# An antibody Fv against a Solwaraspora acyl carrier protein

Target, an acyl carrier protein from an unclassified Solwaraspora (possibly a single domain): MRADDHDQPAATDGARYRQTLQALQRVLARILVDAGEPDPGPIPPERRITDVAANSVQLLQVHAGLEEELGIEIAAAALFEHDSLADLARHLCPTG

Starting Fv: VH: EVQLVESGGGLVQPGGSLRLSCAASGFTFRIVLLHWVRQAPGKGLEWVASILNNEIPTSYADSVKGRFTISADTSKNTAYLQMNSLRAEDTAVYYCARLFVDRPNINELGEYWGQGTLVTVSS VL: DIQMTQSPSSLSASVGDRVTITCRASQSNKDFVAWYQQKPGKAPKLLIYSNLNLLSGVPSRFSGSRSGTDFTLTISSLQPEDFATYYCQQDYSPPSYFTFGQGTKVEIK

Predicted starting complex, target first:
């Protein structure tokens, strides 16, 4: 393994992917509970974001919350274009 | 300070078209829900159309589907309502409204309304 | 079509009274509701979003609640400035319908 391995996102992609997925799970759970819905428990990575965030206000809060937790800008369409939390987390953590 | 100003209303004959604008001044909110809401004289509020995050998804009241199109131009900080095939029952004051997350606290929402623009559809 | 059935259509009450306004969603187990106040000649003003969340600056005498598809706005102690028409608005899973109820006019005696 060479200098390219240290620069490759793959080693840090795994950590970044897990961090991103966990941030999304935390943000979704908090927003649902704050809106008076039952604590969802561990949100499966295969769930669709639009199935979990049940209204447009919650989607705004998820979008803003995820950007704050990750310190990045997220394209508005990403929340609708991916089938699952895992797919979105993968998208936000691209491989080089 | 954020302000919303609607424009483009006026008198139009049935079957005509108008394009309403909703220009925002002040800080631009990228994560936003925008509504067009109308109110006929002496009547209640009627939701017309919405756009999320200035792009997608859009949604429309059944009464306007196929005739009205909501859109946004982020470079001009302006949303639009294209109204085609206008009918007498479309006569109303048209408001635009924006809901946004008041960062950094994602649990606080902000809300702004314009003052409305009158559309009159009459022979 | 999605409908929000609001009741009553009007009411009269005295300062200090508890006032309750109800909306019923016609469909969906996932409906969420916003509550708006509108005074004559003015644009509407959001009071409550996502059923029970008070917007910043709205007095704490306003509250929202949900039981199934029934949604309630309560004014715990009516004030003279609360003379207005109140609307519920639906907001649920995208793409959403944002249909308003027909409104409730609250008159102060």
């Amino acid at each position: 393994m060479r200098a390219d391995d240290h620069d490759q996102p793959a080693a840090t992609d795994g950590a970044r992917y897990r961090q991103t997925l966990q941030a999304l799970q935390r943000v979704l759970a908090r927003i649902l509970v704050d809106a008076g819905e039952p604590d969802p428990g561990p949100i499966p990575p295969e769930r669709r974001i639009t199935d979990v965030a049940a209204n447009s206000v919650q989607l705004l809060q998820v979008h803003a919350g995820l950007e704050e937790e990750l310190g990045i800008e997220i394209a508005a369409a990403a929340l609708f274009e991916h089938d699952s939390l895992a797919d979105l987390a993968r998208h936000l953590c691209p491989t080089g | 300070e954020v302000q919303l100003v609607e424009s483009g209303g006026g008198l139009v004959q049935p079957g005509g078209s108008l394009r309403l604008s909703c220009a925002a001044s002040g800080f631009t909110f990228r994560i936003v829900l925008l509504h067009w809401v109308r109110q006929a004289p002496g009547k209640g509020l009627e939701w017309v159309a919405s756009i999320l995050n200035n792009e997608i998804p859009t949604s429309y009241a059944d009464s306007v589907k196929g005739r009205f199109t909501i859109s946004a131009d982020t470079s001009k900080n302006t949303a639009y309502l294209q109204m085609n095939s206008l009918r007498a029952e479309d006569t109303a004051v048209y408001y635009c409204a924006r809901l946004f997350v008041d960062r950094p606290n994602i649990n606080e929402l902000g809300e702004y309304w314009g003052q409305g623009t009158l559309v009159t559809v009459s022979s | 079509d999605i409908q929000m059935t609001q009741s009553p259509s009007s009411l009269s009450a005295s300062v200090g009274d508890r006032v309750t306004i109800t909306c019923r969603a016609s469909q969906s187990n996932k409906d969420f509701v916003a509550w708006y106040q509108q005074k004559p000649g003015k644009a509407p003003k959001l009071l409550i979003y996502s059923n029970l969340n008070l917007l910043s600056g709205v007095p704490s005498r306003f509250s929202g609640s949900r039981s199934g598809t029934d949604f309630t706005l309560t004014i715990s102690s009516l004030q003279p400035e609360d003379f207005a028409t109140y609307y519920c608005q639906q907001d649920y899973s995208p793409p959403s319908y944002f249909t308003f109820g027909q409104g409730t006019k609250v008159e102060i005696k």

The site centered on a helical stretch from Ser56 to Glu68, flanked by Asp34, the Ala54–Asn55 loop and Phe80. The heavy chain lay over Leu60, His63, Ala64 and Glu67, while the light chain met the region from Ala54 to Val57.

Binder residues carry the prefix H: (heavy) or L: (light) and are numbered sequentially along each chain; unprefixed residues belong to the target. All structures were modeled, so every effect on binding is a prediction, not a measurement. Each round modified the incumbent, the best design up to that point, and was compared with it.

## Round 1

The changes H:R30M, H:R103Y and H:P104A were together expected to reduce affinity. Both arginines, in CDR-H1 and CDR-H3, had formed salt bridges with Glu67. H:Tyr103 hydrogen-bonded to that acid and leaned on Ala64, but H:Met30 and H:Ala104 found no lasting partner. Removing both positive charges at once may have left this acidic patch poorly matched. The starting design remained the incumbent.

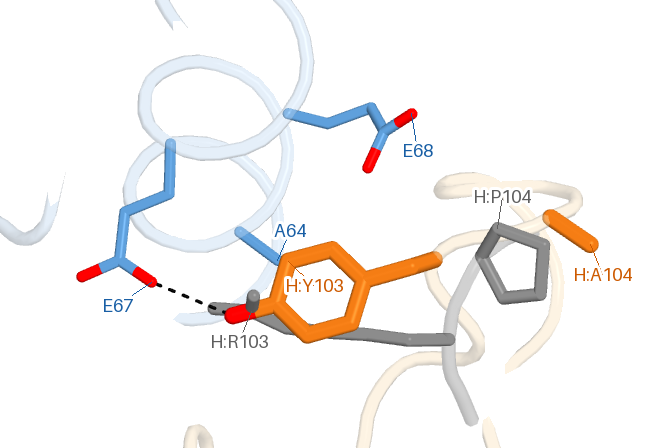
H:R103Y and H:P104A near Ala64, Glu67 and Glu68, with old side chains gray, new ones orange and target residues blue. These views use one predicted model apiece and draw its polar contacts as dashes; a bond that most other predictions lack is treated as absent in the text.

## Round 2

With H:R30S, H:N107F and L:D91G, the Fv was far less likely to bind, by the model, and was set aside. No reliable pose emerged. The original side chains had made polar links: H:Arg30 to Glu67, H:Asn107 to Asp34, and L:Asp91, in CDR-L3, to the backbone of Ser56 and Val57. Any of these losses could have mattered.

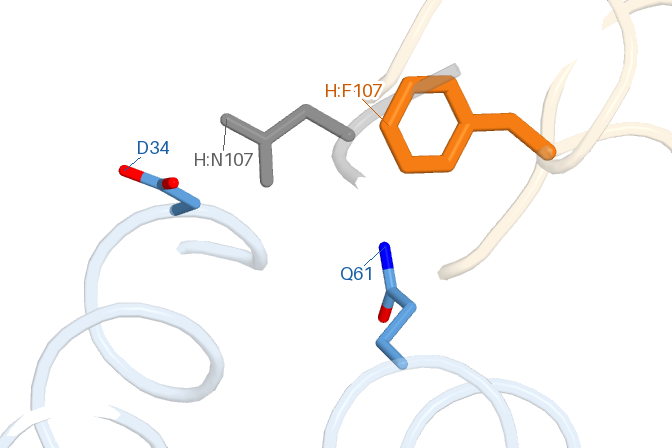
H:N107F beside Asp34 and Gln61, overlaid on the incumbent's pose.

## Round 3

Combining H:I31F, H:P57I and L:D91G was predicted to be severely damaging, and the complex could not be placed with confidence. H:Ile31 had rested on Leu60, His63 and Ala64, whereas H:Pro57 had no stable contact. Suspicion fell on L:D91G, shared with round 2, since glycine has no side chain to accept hydrogen bonds.

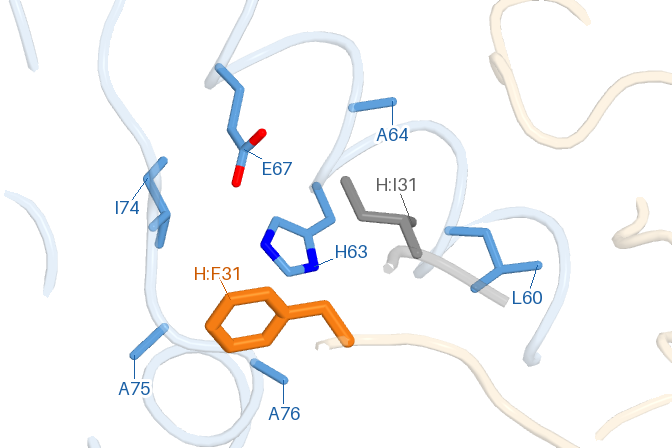
H:I31F near Leu60, His63, Ala64 and Glu67, superimposed on the incumbent's pose.

## Round 4

The pair L:Y49I and L:D91A was expected to reduce affinity sharply, again leaving the binding mode uncertain. Framework residue L:Tyr49 had covered Val57. Ser56 and Val57 begin a helix, where free backbone NH groups suit a carboxylate like that of L:Asp91. Alanine could not offer this pairing.

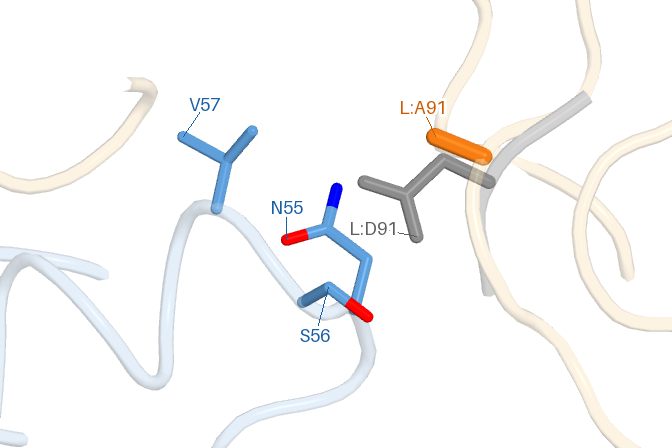
L:D91A by Asn55, Ser56 and Val57, shown in the incumbent's pose.

## Round 5

Together, H:I31F and H:N107F were predicted to be advantageous, and this design became the incumbent. H:Phe31 lay against His63, Ala64 and Glu67, leaving Leu60. H:Phe107 traded the hydrogen bond to Asp34 for packing against Arg30, Ile31, Asp34 and Gln61, while L:Asn53 picked up a bond to Asp34.

Broad aromatic faces probably covered these helical surfaces better, although neither ring could be credited alone. Both had appeared earlier alongside L:D91G, which strengthened the case against that change.

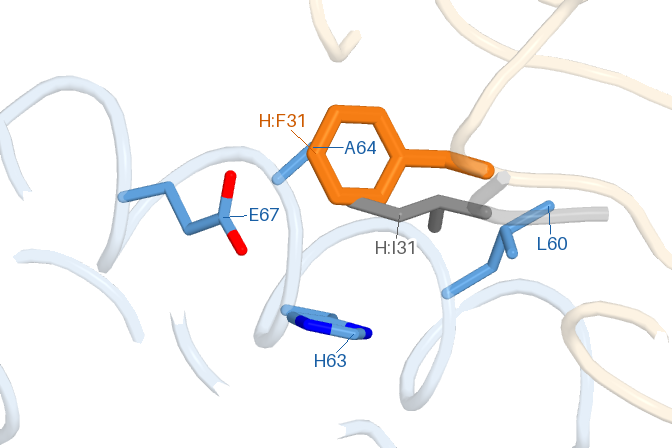
H:I31F among Leu60, His63, Ala64 and Glu67.

## Round 6

A variant carrying H:L109V, L:D91F and L:S93A was much less likely to bind, by the model, and yielded no dependable structure. H:Leu109 had touched Val57, and L:Ser93 had bonded backbone to backbone with Ala54. Phenylalanine at L:91 could not replace the aspartate's hydrogen bond to Ser56, a plausible cause.

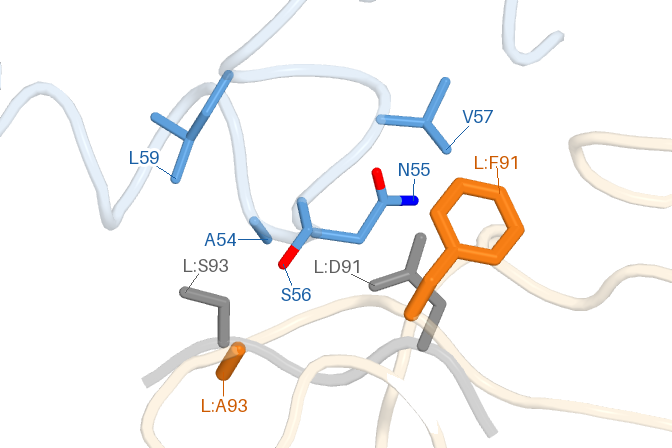
L:D91F and L:S93A near Ala54, Asn55 and Ser56, overlaid on the incumbent's pose.

## Round 7

H:V32G, H:R103S and H:P104R were jointly predicted to be highly damaging, with no trustworthy pose. H:Arg103 had lain against Glu67 and Glu68, but H:Val32 and H:Pro104 only grazed the target. These modest contacts hardly explained the result; adding a glycine and removing a proline may have loosened the loops.

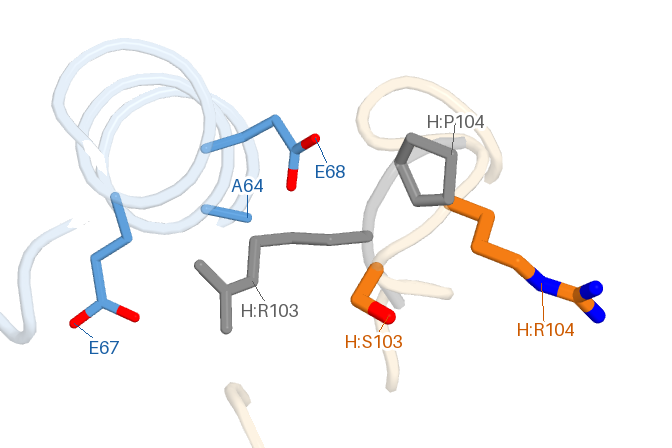
H:R103S and H:P104R near Ala64, Glu67 and Glu68.

## Round 8

Introducing H:V101R and L:S50T was expected to reduce affinity greatly. H:Arg101 gave up the valine's contact with Leu60 for Ala64 and a salt bridge to Glu67. L:Thr50 kept the hydrogen bond to Asn55 and added Ala35. Meanwhile, H:Phe31 slid from Ala64 and Glu67 toward Ala76 and Leu79. The new salt bridge apparently did not compensate for the disturbed packing.

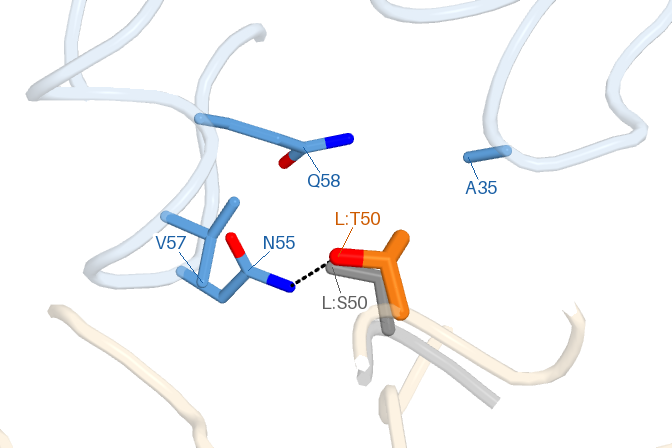
L:S50T among Ala35, Asn55, Val57 and Gln58.

## Round 9

The set H:R30W, H:L52D and L:D91I left the Fv far less likely to bind, by the model, and without a settled orientation. It removed the H:Arg30 salt bridge to Glu67 and the L:Asp91 bond to Ser56. It also put a charge where H:Leu52 had met Leu60 and Phe80, nonpolar neighbors ill suited to aspartate.

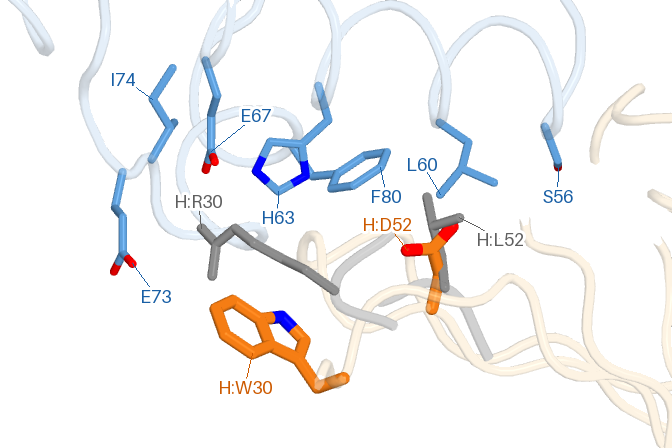
H:L52D and H:R30W near Leu60, Glu67 and Phe80, superimposed on the incumbent's pose.

## Round 10

H:R103K with L:N53Y was predicted to be tolerated, without displacing the incumbent. H:Lys103 stayed against Glu67 and Glu68, adding Ala64 and a salt bridge to Glu67. In CDR-L2, L:Tyr53 lost the bond to the Asp34 side chain but bonded to the backbone from Asp34 to Gly36. The richer contacts brought no clear predicted gain.

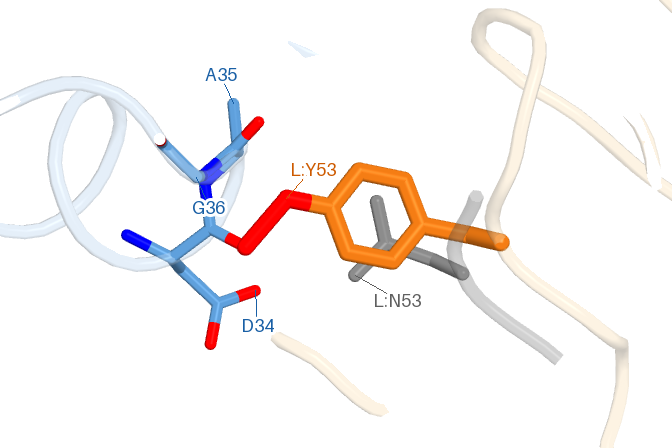
L:N53Y beside Asp34, Ala35 and Gly36.

## Round 11

A steep reduction in affinity was expected from H:L99P and L:F32L, for which the pose was unresolved. L:Phe32, in CDR-L1, had spanned Ala54, Asn55 and Gln58, a surface that leucine might cover less well. H:Leu99 had only brushed Val57 and Leu60, but proline could have distorted the base of CDR-H3.

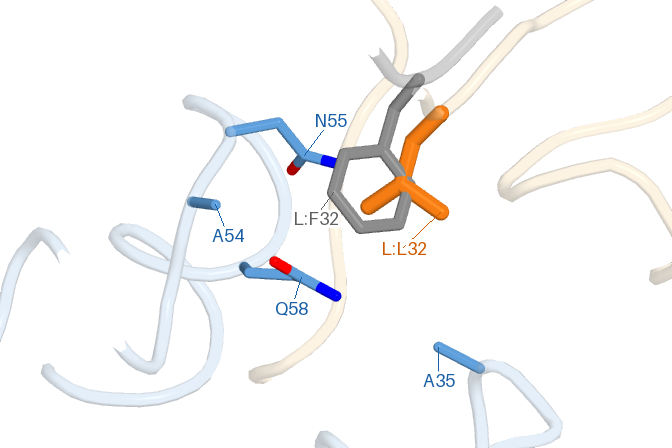
L:F32L near Ala54, Asn55 and Gln58, shown in the incumbent's pose.

## Round 12

The changes H:P57M, H:R103A and L:D91L were predicted to be strongly damaging, and no convincing complex formed in the model. H:Pro57 had by now been touching Phe80, and H:Arg103 the two glutamates. Leucine resembles aspartate in shape but cannot hydrogen-bond to Ser56, suggesting that filling the space at L:91 was insufficient.

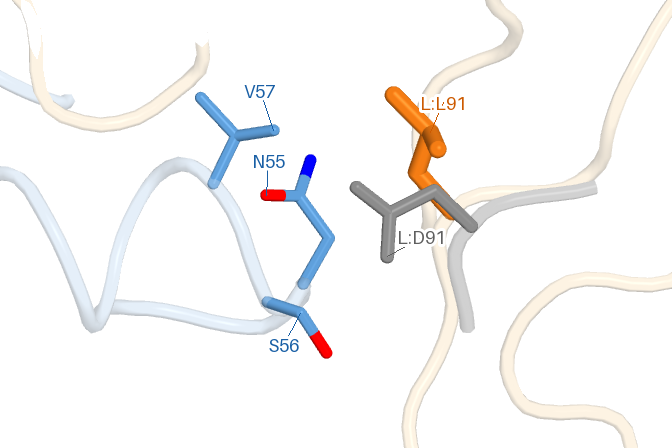
L:D91L by Asn55, Ser56 and Val57, overlaid on the incumbent's pose.

## Round 13

With H:V101W, H:R103K and L:D91H, binding was far less likely, by the model, and the arrangement was indeterminate. The lysine had been accommodated in round 10, which pointed to the other changes. Tryptophan may have crowded the space over Leu60, and histidine, although polar, lacked the negative charge suited to the helix end at Ser56.

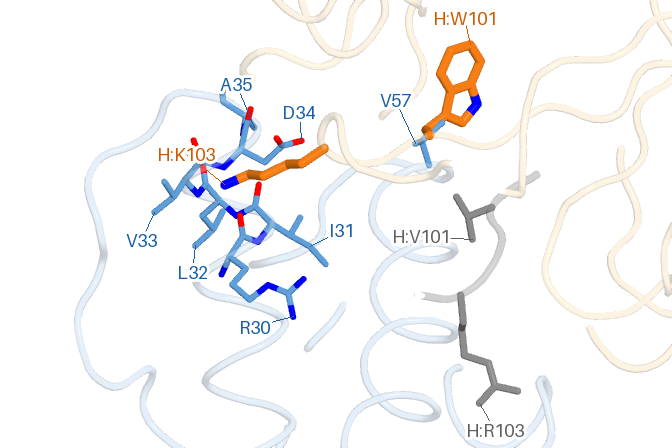
H:R103K and H:V101W with Arg30 through Ala35 and Val57, superimposed on the incumbent's pose.

## Round 14

H:F31Y and H:R103L were expected to leave affinity about the same, so the incumbent stood. H:Tyr31 preserved the ring's contacts and added a hydrogen bond to Glu67. H:Leu103 rested on Ala64 and Glu68, while L:Ser50 lost its bond to Asn55. A charge at H:103 thus seemed dispensable here, with H:Arg30 still present.

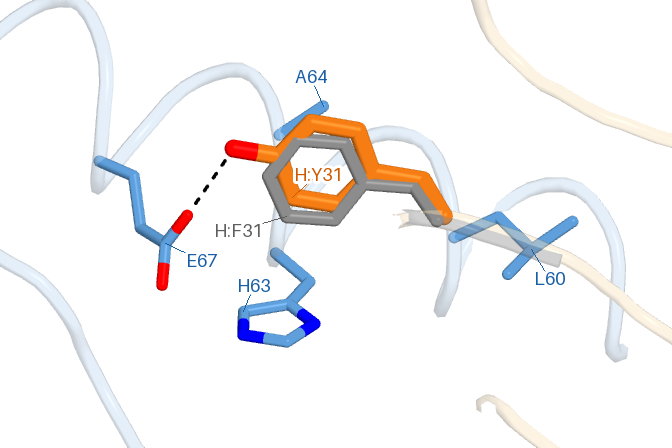
H:F31Y among Leu60, His63, Ala64 and Glu67.

## Round 15

The pair H:L52G and H:L99H was predicted to be tolerated, though not enough of a gain to be retained. Glycine abandoned the CDR-H2 leucine's contacts with Leu60 and Phe80, and H:Asn53 lost His63 and Ala76. H:His99 remained marginal. H:Leu33 moved onto Leu60 and H:Ile56 onto Ala76, so neighbors may have made up the deficit.

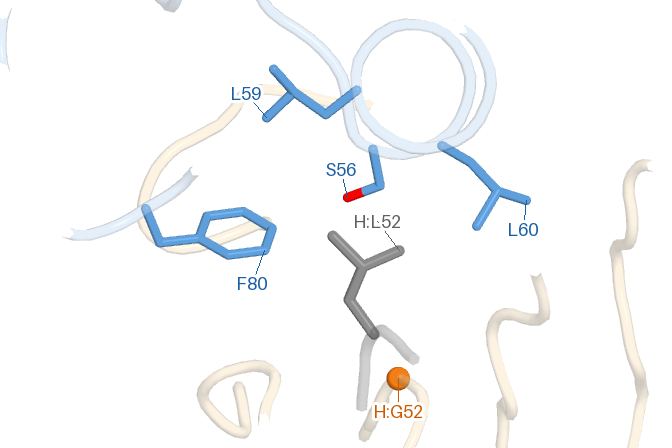
H:L52G near Ser56, Leu59, Leu60 and Phe80.

## Round 16

Taken together, H:V101N, L:L52I and L:D91G were expected to reduce affinity markedly, and no pose was credible. A polar amide replaced the valine facing Leu60, and isoleucine conservatively replaced the leucine on Ala35. Loss of the L:Asp91 bond to Ser56 was again the leading suspect.

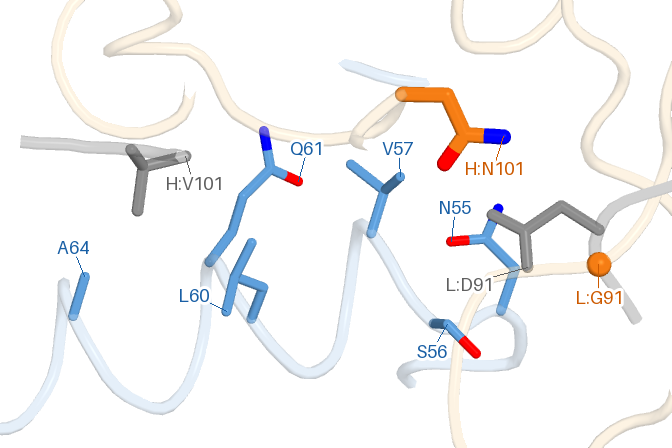
L:D91G and H:V101N near Asn55, Ser56, Val57 and Leu60, shown in the incumbent's pose.

## Round 17

L:N53K, L:Y92M and L:P94Y made the Fv more likely to bind, by the model, giving a new incumbent. L:Lys53 exchanged hydrogen bonds to Asp34 for a salt bridge. L:Tyr94 kept the proline's contact with Thr50 and also reached Phe80, while L:Met92 stayed peripheral. Between them, L:Ser93 gained hydrogen bonds to the backbone of Thr50, Ala53 and Ala54. Charge pairing, aromatic packing and a better seated CDR-L3 could each have contributed.

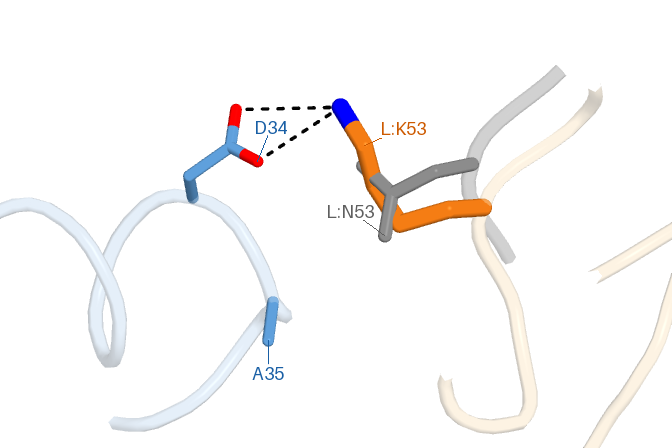
L:N53K beside Asp34 and Ala35.

## Round 18

Little change in affinity was expected from H:R30Y and L:Y94W, and neither was kept. H:Tyr30 replaced the Glu67 salt bridge with a hydrogen bond and leaned on His63, while H:Phe31 shifted toward Leu60, Ala76 and Leu79. L:Trp94 met Thr50 and Phe80 just as tyrosine had, so the larger ring offered no evident benefit.

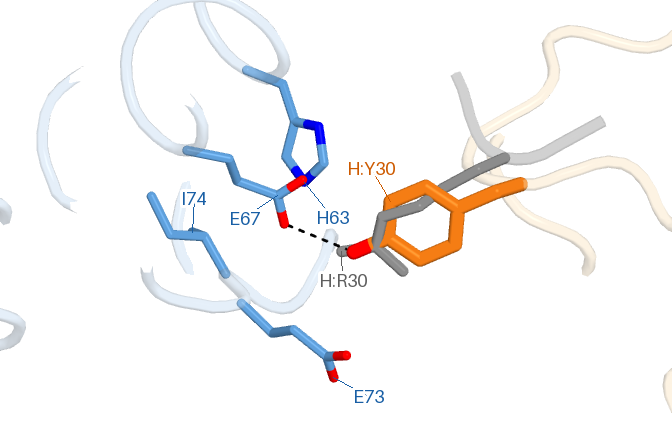
H:R30Y near His63, Glu67, Glu73 and Ile74.

## What the target favors

The best design came from round 17 and carried H:I31F, H:N107F, L:N53K, L:Y92M and L:P94Y. Its interface was modeled with confidence, and it was far more likely to bind than the starting Fv, by the model.

Final Fv: VH: EVQLVESGGGLVQPGGSLRLSCAASGFTFRFVLLHWVRQAPGKGLEWVASILNNEIPTSYADSVKGRFTISADTSKNTAYLQMNSLRAEDTAVYYCARLFVDRPNIFELGEYWGQGTLVTVSS VL: DIQMTQSPSSLSASVGDRVTITCRASQSNKDFVAWYQQKPGKAPKLLIYSNLKLLSGVPSRFSGSRSGTDFTLTISSLQPEDFATYYCQQDMSYPSYFTFGQGTKVEIK

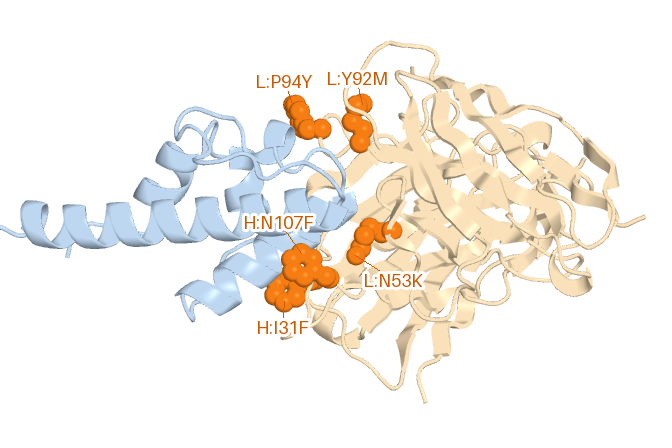
The final complex, with the target pale blue, the binder pale orange and side chains that differ from the start as orange spheres.

The predictions favored aspartate at L:91, facing the helix end at Ser56. Every design that replaced it lost a reliable pose, although it was never changed alone. Around that apparent anchor, they favored aromatic rings at H:31 over His63 and Ala64, at H:107 over Arg30 and Ile31, and at L:94 against Thr50 and Phe80. Lysine at L:53 complemented Asp34, and serine at L:93 engaged the neighboring loop's backbone. These gains came in groups, so individual contributions remained uncertain.

Positions H:30, H:52 and H:103 allowed some variation, provided, it seemed, that a positive charge stayed near Glu67. The predictions argued for keeping a small nonpolar residue at H:101 over Leu60 and the ring at L:32 over Asn55. They counseled caution with glycine or proline changes at H:32, H:99 and H:104, and above all against replacing L:Asp91.